The target is Azaphilone pigments biosynthesis cluster protein L N-terminal domain-containing protein, from Pleosporomycetidae.

Target sequence: MDPLSVTAGVIAVVGLAAKTCEGLYSTVERISEAPKDLQQHLACIQHLRSTFDMIAQLENEESFTPEFIARLEGCMHDLQHMEQLAHSFNERLQHGRMTKRAWTRIRLSLGDQRRDLRNQLSRVESYHRAFSLDLLALNM

Starting nanobody, numbered sequentially along the chain: QVQLVESGGGLVQPRGSLRLSCAASGFTISRYVMSWYRQAPGKEREMVSTIFAVTGSTNYSDSVKGRFTISRDNAKNTVYLHMNSLKPEDTAVYYCNAFGRLGEPWGQGTQVTVSS

Modelled complex:
């Protein structure tokens, strides 16, 4: 039996991915005055979490391919990175408002961070589509 | 018998360094996502670092990024956490975890104390 095709604990990693989606959702939702281009991803983050929950409910499903596992690990890495970016953006946003005198300059530097976060968050849609196809294949 | 044993903790001065070890027996670490977590008194357990099984990529919490390095030695069936530039805020019990051991246990942990 190919060890990579019967990777122990794939369901636990899927569960961790779902938890990471929850953390990302909460962090983006908490961004006060969040621009519409960030908030538009909340539904997709929730859909991805739900897809992972459904995959995890396929208990004792041992037919995960090495390609699926690698995609899952890449997604996990990206979700954790996105969550950290969202935290950093929100912290700078709050600090900028509290130091009203420097607000204009802080807003300019926040533009780059916002763009980076938006670009990363757009990857959630690609992951959701890919894992939705995986879920369909796993149910067959 | 499946076991994870953390070691290498201790008392250290600020800006000091430590290397934590997580020795596994009863299973092969190269097949699992391995993580370090830590828990300070009165706080929730938090992720510190992760090393992924298939891709080999690593991830770090913002609080330790640039200071800590996770690695693994498959021949020794051991995961390491190299901790540099230690701060009093790093004081915690550090736990190793092998994701993929369904609902799997935390070890006893190893105490790291950075004097203030």
């Amino acid at each position: 039996m190919d060890p990579l095709s019967v990777t122990a604990g794939v369901i636990a990693v899927v569960g961790l991915a779902a938890k990471t989606c929850e953390g990302l959702y909460s962090t983006v939702e908490r961004i006060s005055e969040a621009p519409k281009d960030l908030q538009q991803h909340l539904a997709c983050i929730q859909h991805l979490r739900s897809t992972f929950d459904m995959i995890a409910q396929l208990e004792n499903e041992e037919s995960f391919t090495p390609e699926f596992i690698a995609r899952l690990e890449g997604c996990m890495h990206d979700l954790q990175h996105m969550e950290q970016l969202a935290h950093s953006f929100n912290e700078r946003l709050q600090h900028g408002r509290m130091t009203k005198r420097a607000w204009t300059r802080i807003r300019l530097s926040l533009g780059d961070q916002r763009r980076d976060l938006r670009n990363q968050l757009s990857r959630v849609e690609s992951y959701h589509r890919a894992f939705s196809l995986d879920l369909l294949a796993l149910n067959m | 018998q499946v076991q994870l044993v953390e070691s290498g903790g201790g008392l250290v001065q600020p800006r000091g360094s430590l290397r934590l070890s997580c020795a596994a027996s009863g299973f092969t670490i190269s097949r699992y996502v391995m993580s370090w977590y830590r828990q300070a008194p009165g706080k929730e357990r938090e992720m510190v670092s992760t090393i992924f099984a298939v891709t080999g990529s690593t991830n770090y919490s913002d609080s330790v990024k640039g200071r800590f390095t996770i690695s693994r030695d498959n021949a020794k069936n051991t995961v390491y956490l190299h901790m540099n530039s230690l701060k009093p805020e790093d004081t915690a019990v550090y736990y190793c975890n092998a994701f993929g051991r369904l609902g799997e246990p935390w070890g006893q942990g190893t105490q790291v104390t950075v004097s203030s």

All structures and binding outcomes here are computed predictions, and none comes from an assay.

After T55S/N59H, the binder is predicted to bind far more loosely than the starting design. In its CDR2, Thr55 hydrogen-bonds to target Glu73, and Asn59 to target Gln80 and the backbone of His77. Serine gives up a methyl group and histidine puts a ring in place of a compact amide, but the variant cannot be placed reliably, and either could be responsible.

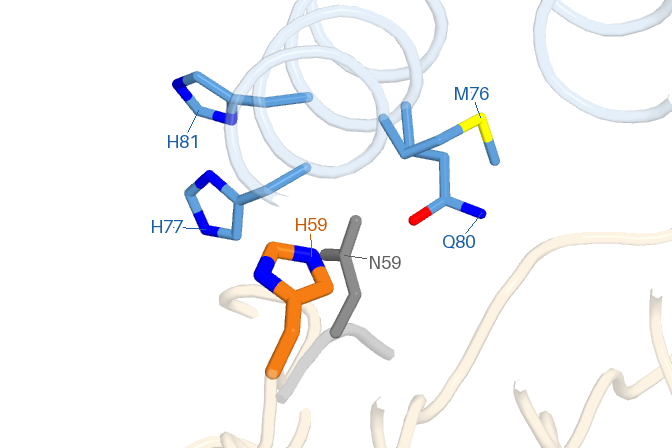
N59H near target Met76, His77, Gln80 and His81, with the old side chain gray, the new one orange and target residues blue. Dashes in these pictures mark polar contacts in a single prediction; the text counts only contacts that most of the models share.

G103N, compared with the starting design, is predicted to preserve affinity. Neither residue at this CDR3 position keeps steady contact with the target. Binder Tyr32 and Asp62 slip off target Ala8 and Gln84 at no apparent cost, and the starting design remains the current lead.

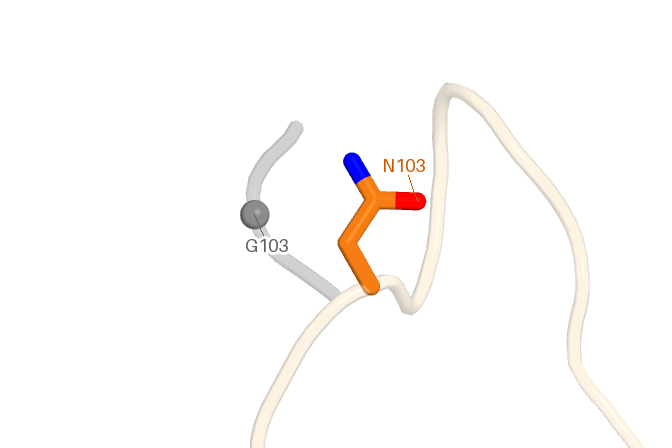
G103N, with the old binder laid onto the new pose and no target residue close enough to draw.

With R31N, binding is expected to stay level with the current lead. In CDR1, Arg31 only grazes target Pro3 and Val6. Asparagine settles against Val6 while binder Tyr32 leaves target Ala8, perhaps an even trade, and the substitution is not kept.

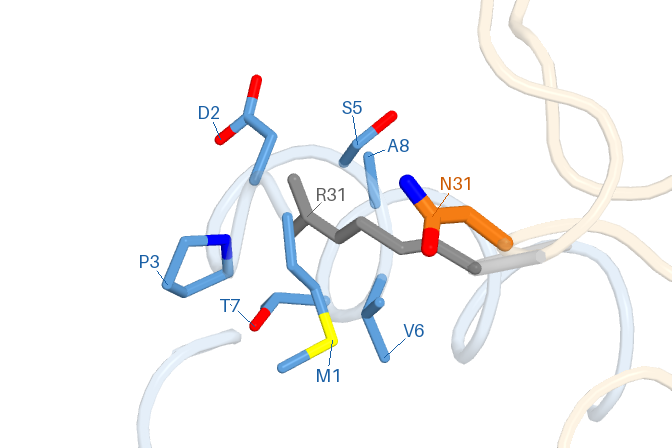
R31N beside target Met1, Asp2, Pro3 and Ser5 through Ala8.

After A53S/G100N/E104D, the binder is predicted to bind more tightly, and this variant becomes the current lead. Its Ser53 hydrogen-bonds to the backbone of target Gly9, replacing a backbone bond from Ala53 to target Glu73. Binder Asn100 rests against target Ala12, where glycine bonded to the Gly9 backbone. Binder Asp104 forms a salt bridge with target Lys19 that the longer glutamate did not make. The pose also shifts, bringing binder Thr50 and Met47 to target Gln80, so no single substitution can take the credit.

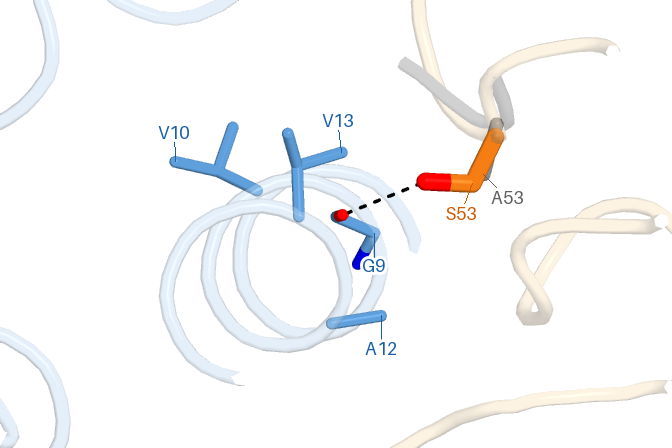
A53S near target Gly9, Val10, Ala12 and Val13, with the old binder laid onto the new pose.

F52Y, compared with the current lead, is predicted to reduce affinity. The binder's Phe52 lies against target Val13, Glu73 and Met76. Tyrosine gains a hydrogen bond to target Gln80 but loses Val13, which suggests that the nonpolar contact is worth more here than the added bond.

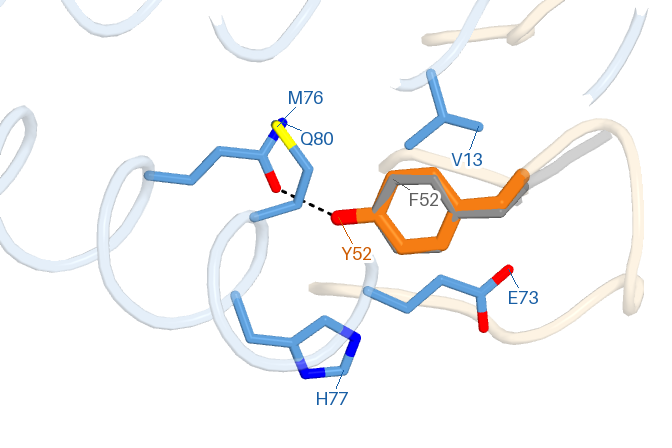
F52Y among target Val13, Glu73, Met76, His77 and Gln80.

With S53W/N100Q, binding is expected to fall sharply, and no dependable pose emerges. The binder's Ser53 and Asn100 sit against target Gly9 and Ala12, whose small size lets a partner come close to the helix. Both replacements are larger, tryptophan greatly so, and crowding is a plausible but untested explanation.

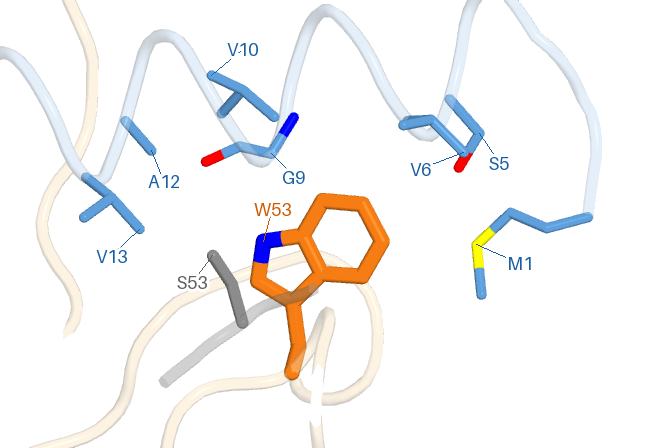
S53W near target Met1, Ser5, Val6, Gly9, Val10, Ala12 and Val13.

After F52S/F99L/D104E, the binder is modelled as binding far more loosely. The variant removes the Phe52 ring from target Val13, Glu73 and Met76, takes the Phe99 ring from target Gly15, Leu16 and Lys19, and lengthens the acid that pairs with Lys19. Its placement is too uncertain to show which change matters most.

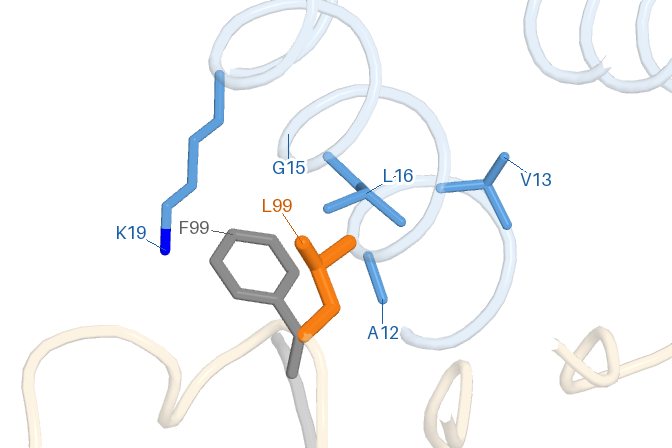
F99L near target Ala12, Val13, Gly15, Leu16 and Lys19, with the variant laid onto the earlier design's pose.

R31S/T50S/T58M, compared with the current lead, is predicted to reduce affinity greatly, again without a trustworthy pose. Binder Arg31 and Thr58 only brush the target, while Thr50 hydrogen-bonds to target Gln80. Serine keeps a hydroxyl but may hold it less firmly, and methionine adds bulk near target His77, though these effects cannot be separated.

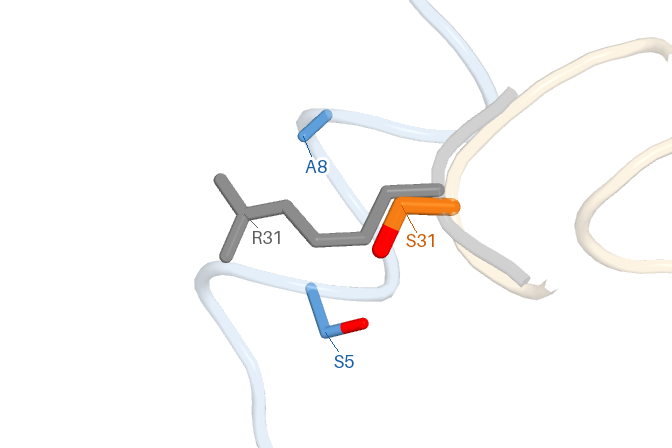
R31S near target Ser5 and Ala8, with the variant laid onto the earlier design's pose.

With R31Q, binding is expected to decrease relative to the current lead. The binder's arginine skims target Ser5, Ala8, Gly9 and Ala12, and glutamine skims just Ser5 and Gly9. Such faint contacts do not explain the drop.

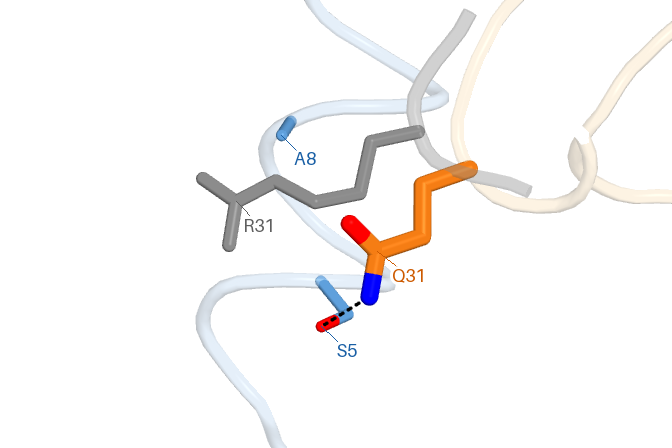
R31Q beside target Ser5 and Ala8.

After S57A, the binder is predicted to bind far more loosely and has no well-defined placement. Its Ser57, in CDR2, hydrogen-bonds to target Glu73, and alanine lacks only the hydroxyl. That points to this bond as an important support for the current lead's pose.

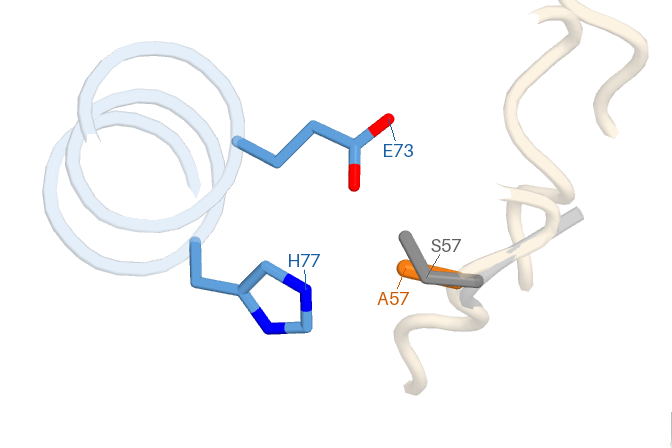
S57A near target Glu73 and His77, with the variant laid onto the earlier design's pose.

R101G is predicted to enhance affinity and becomes the current lead. In CDR3, Arg101 leans on target Ile11 and Ala56, whereas glycine makes only glancing contact with target Ala8, Gly9 and Ala12. The pose shifts: binder Val2 and Phe27 reach target Leu4, and binder Tyr32 meets target Gly9, although Ser53 loses its hydrogen bond there. Removing a long, charged side chain may let the binder sit more comfortably against this largely nonpolar helix.

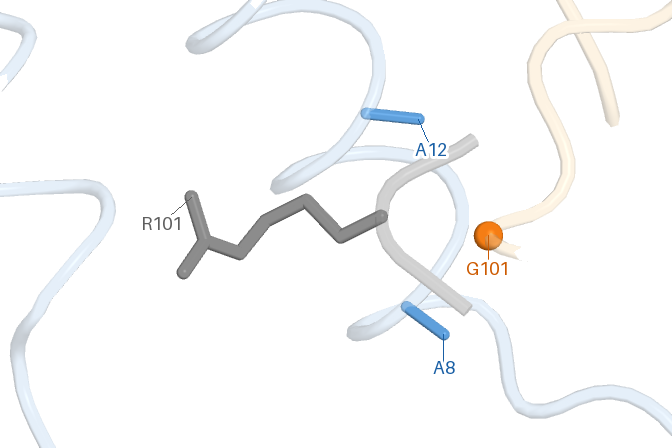
R101G near target Ala8 and Ala12, with the old binder laid onto the new pose.

With F99S, binding is expected to increase again, and the substitution is carried forward. In this background Phe99 touches only target Leu16, as does serine. The binder moves, giving up target Leu4 but bringing its Val33 against target Ala12 and Leu16, and its framework Glu44 into a salt bridge with target Arg30. The gain probably comes from this repositioning more than from serine's own contact.

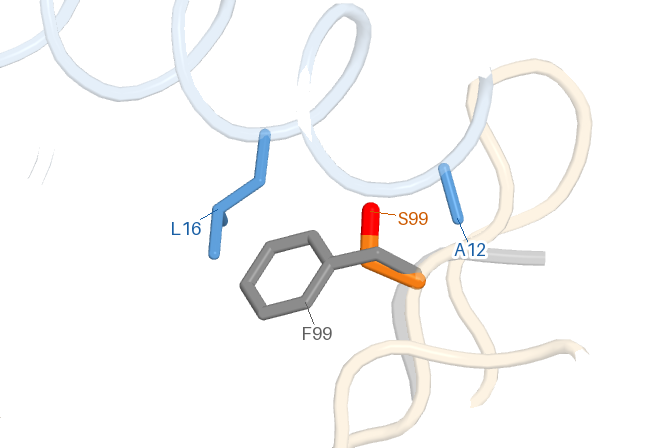
F99S near target Ala12 and Leu16, with the old binder laid onto the new pose.

After S53P/S99F, the binder is predicted to bind more tightly still, making this the current lead. Its Ser53, by now hydrogen-bonded to the backbone of target Gly9 again, gives way to a proline that nestles against Gly9 and Val13. The restored Phe99 spans target Gly15, Leu16 and Lys19, where serine reached only Leu16. Binder Thr58 and Asp62 also gain hydrogen bonds to target His77 and His81. Proline may stiffen CDR2 while the ring covers more surface, but their contributions are not isolated.

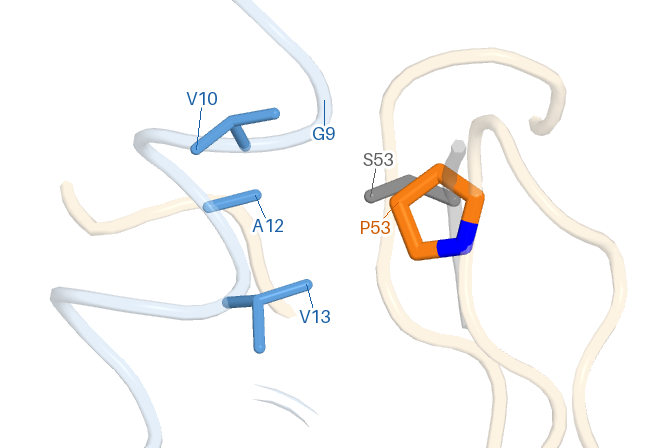
S53P against target Gly9, Val10, Ala12 and Val13.

R31W, compared with the current lead, is predicted to preserve affinity and is not kept. The binder's Arg31 now lies along target Ser5 and Ala8 and hydrogen-bonds to Ser5. Tryptophan covers the same residues without that bond, so its broad ring may make up the difference.

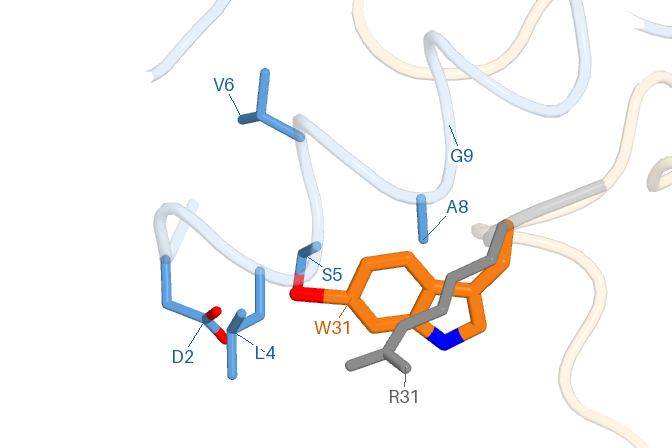
R31W near target Asp2, Leu4, Ser5, Val6, Ala8 and Gly9.

With S30T, binding is expected to stay level, and the current lead stands. Binder Ser30 has no lasting contact, while threonine reaches target Met1. That residue lies in a loop at the chain's end and is probably too mobile to offer much grip.

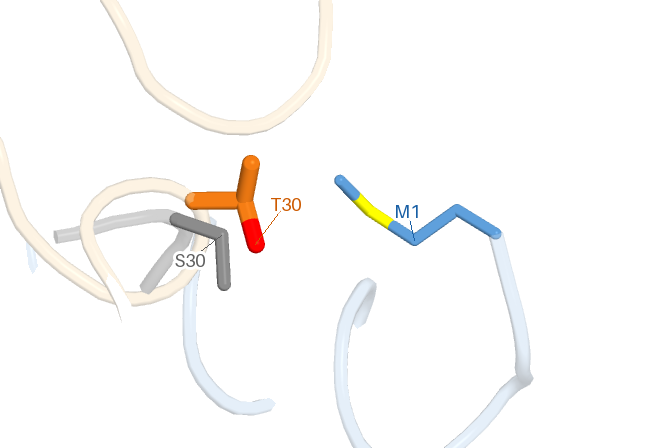
S30T beside target Met1.

After F99Y, the binder is modelled as binding much as before, and phenylalanine stays. Both rings cover target Gly15, Leu16 and Lys19. The hydroxyl appears to be accommodated without adding anything.

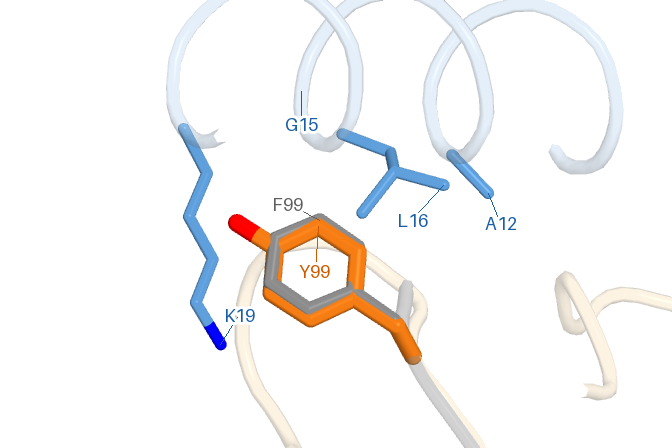
F99Y near target Ala12, Gly15, Leu16 and Lys19.

T50L, compared with the current lead, is predicted to reduce affinity greatly. The binder's Thr50 hydrogen-bonds to target Gln80, which leucine cannot do, and leucine makes only slight contact with target Leu16, Met76 and Gln80. Binder Phe52 and Thr58 also lose hold of target His77, suggesting that the larger side chain unsettles the neighbouring CDR2 contacts.

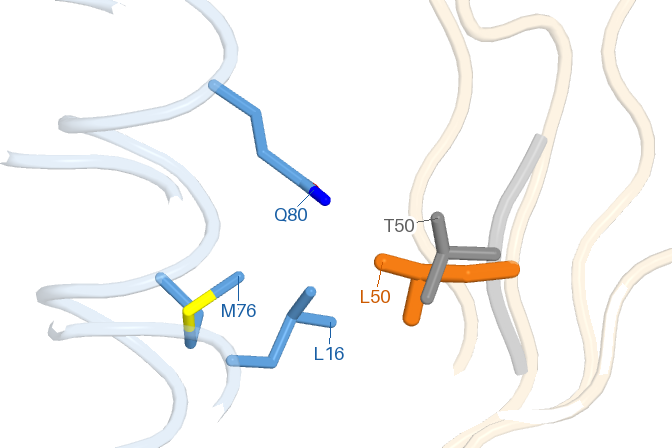
T50L near target Leu16, Met76 and Gln80.

The best design overall is the S53P/S99F variant, which carries A53P/G100N/R101G/E104D relative to the start. It is predicted to bind far more strongly than the starting nanobody, through a confidently modelled interface.

Final sequence: QVQLVESGGGLVQPRGSLRLSCAASGFTISRYVMSWYRQAPGKEREMVSTIFPVTGSTNYSDSVKGRFTISRDNAKNTVYLHMNSLKPEDTAVYYCNAFNGLGDPWGQGTQVTVSS

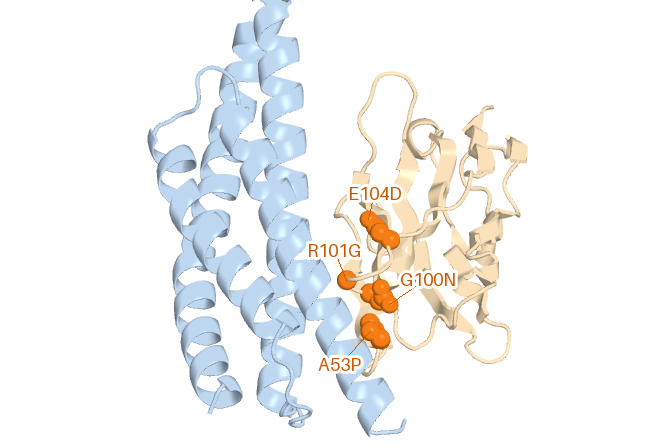
The final complex, with the target pale blue, the binder pale orange and side chains that differ from the start as orange spheres.

The predictions favor a binder that combines a close nonpolar fit over the target's Gly9 to Leu16 stretch with hydrogen bonds along Glu73 to Gln84. The nonpolar side suits compact residues, namely binder Val33, Pro53 and Val54, with glycine preferred to arginine at 101. Binder position 52 favors phenylalanine against target Val13 and Met76. Position 99 takes phenylalanine or tyrosine over target Leu16 in the final pose, though serine does better than phenylalanine in an earlier one.

On the polar side, the predictions favor small hydrogen-bonding side chains: binder Thr50 and Asn59 for target Gln80, Thr55 for target Glu73, and Asp62 for target His81 and Gln84. Binder Ser57 is worth keeping too, although its bond to Glu73 is not among the final design's main contacts. Binder Glu44 and Asp104 supply acids for target Arg30 and Lys19, while substitutions at binder positions 30, 31 and 103 bring no predicted gain. The clearest things to avoid are leucine at 50, alanine at 57 and tyrosine at 52, and great bulk at 53 is suspect, though it is tried only in combination.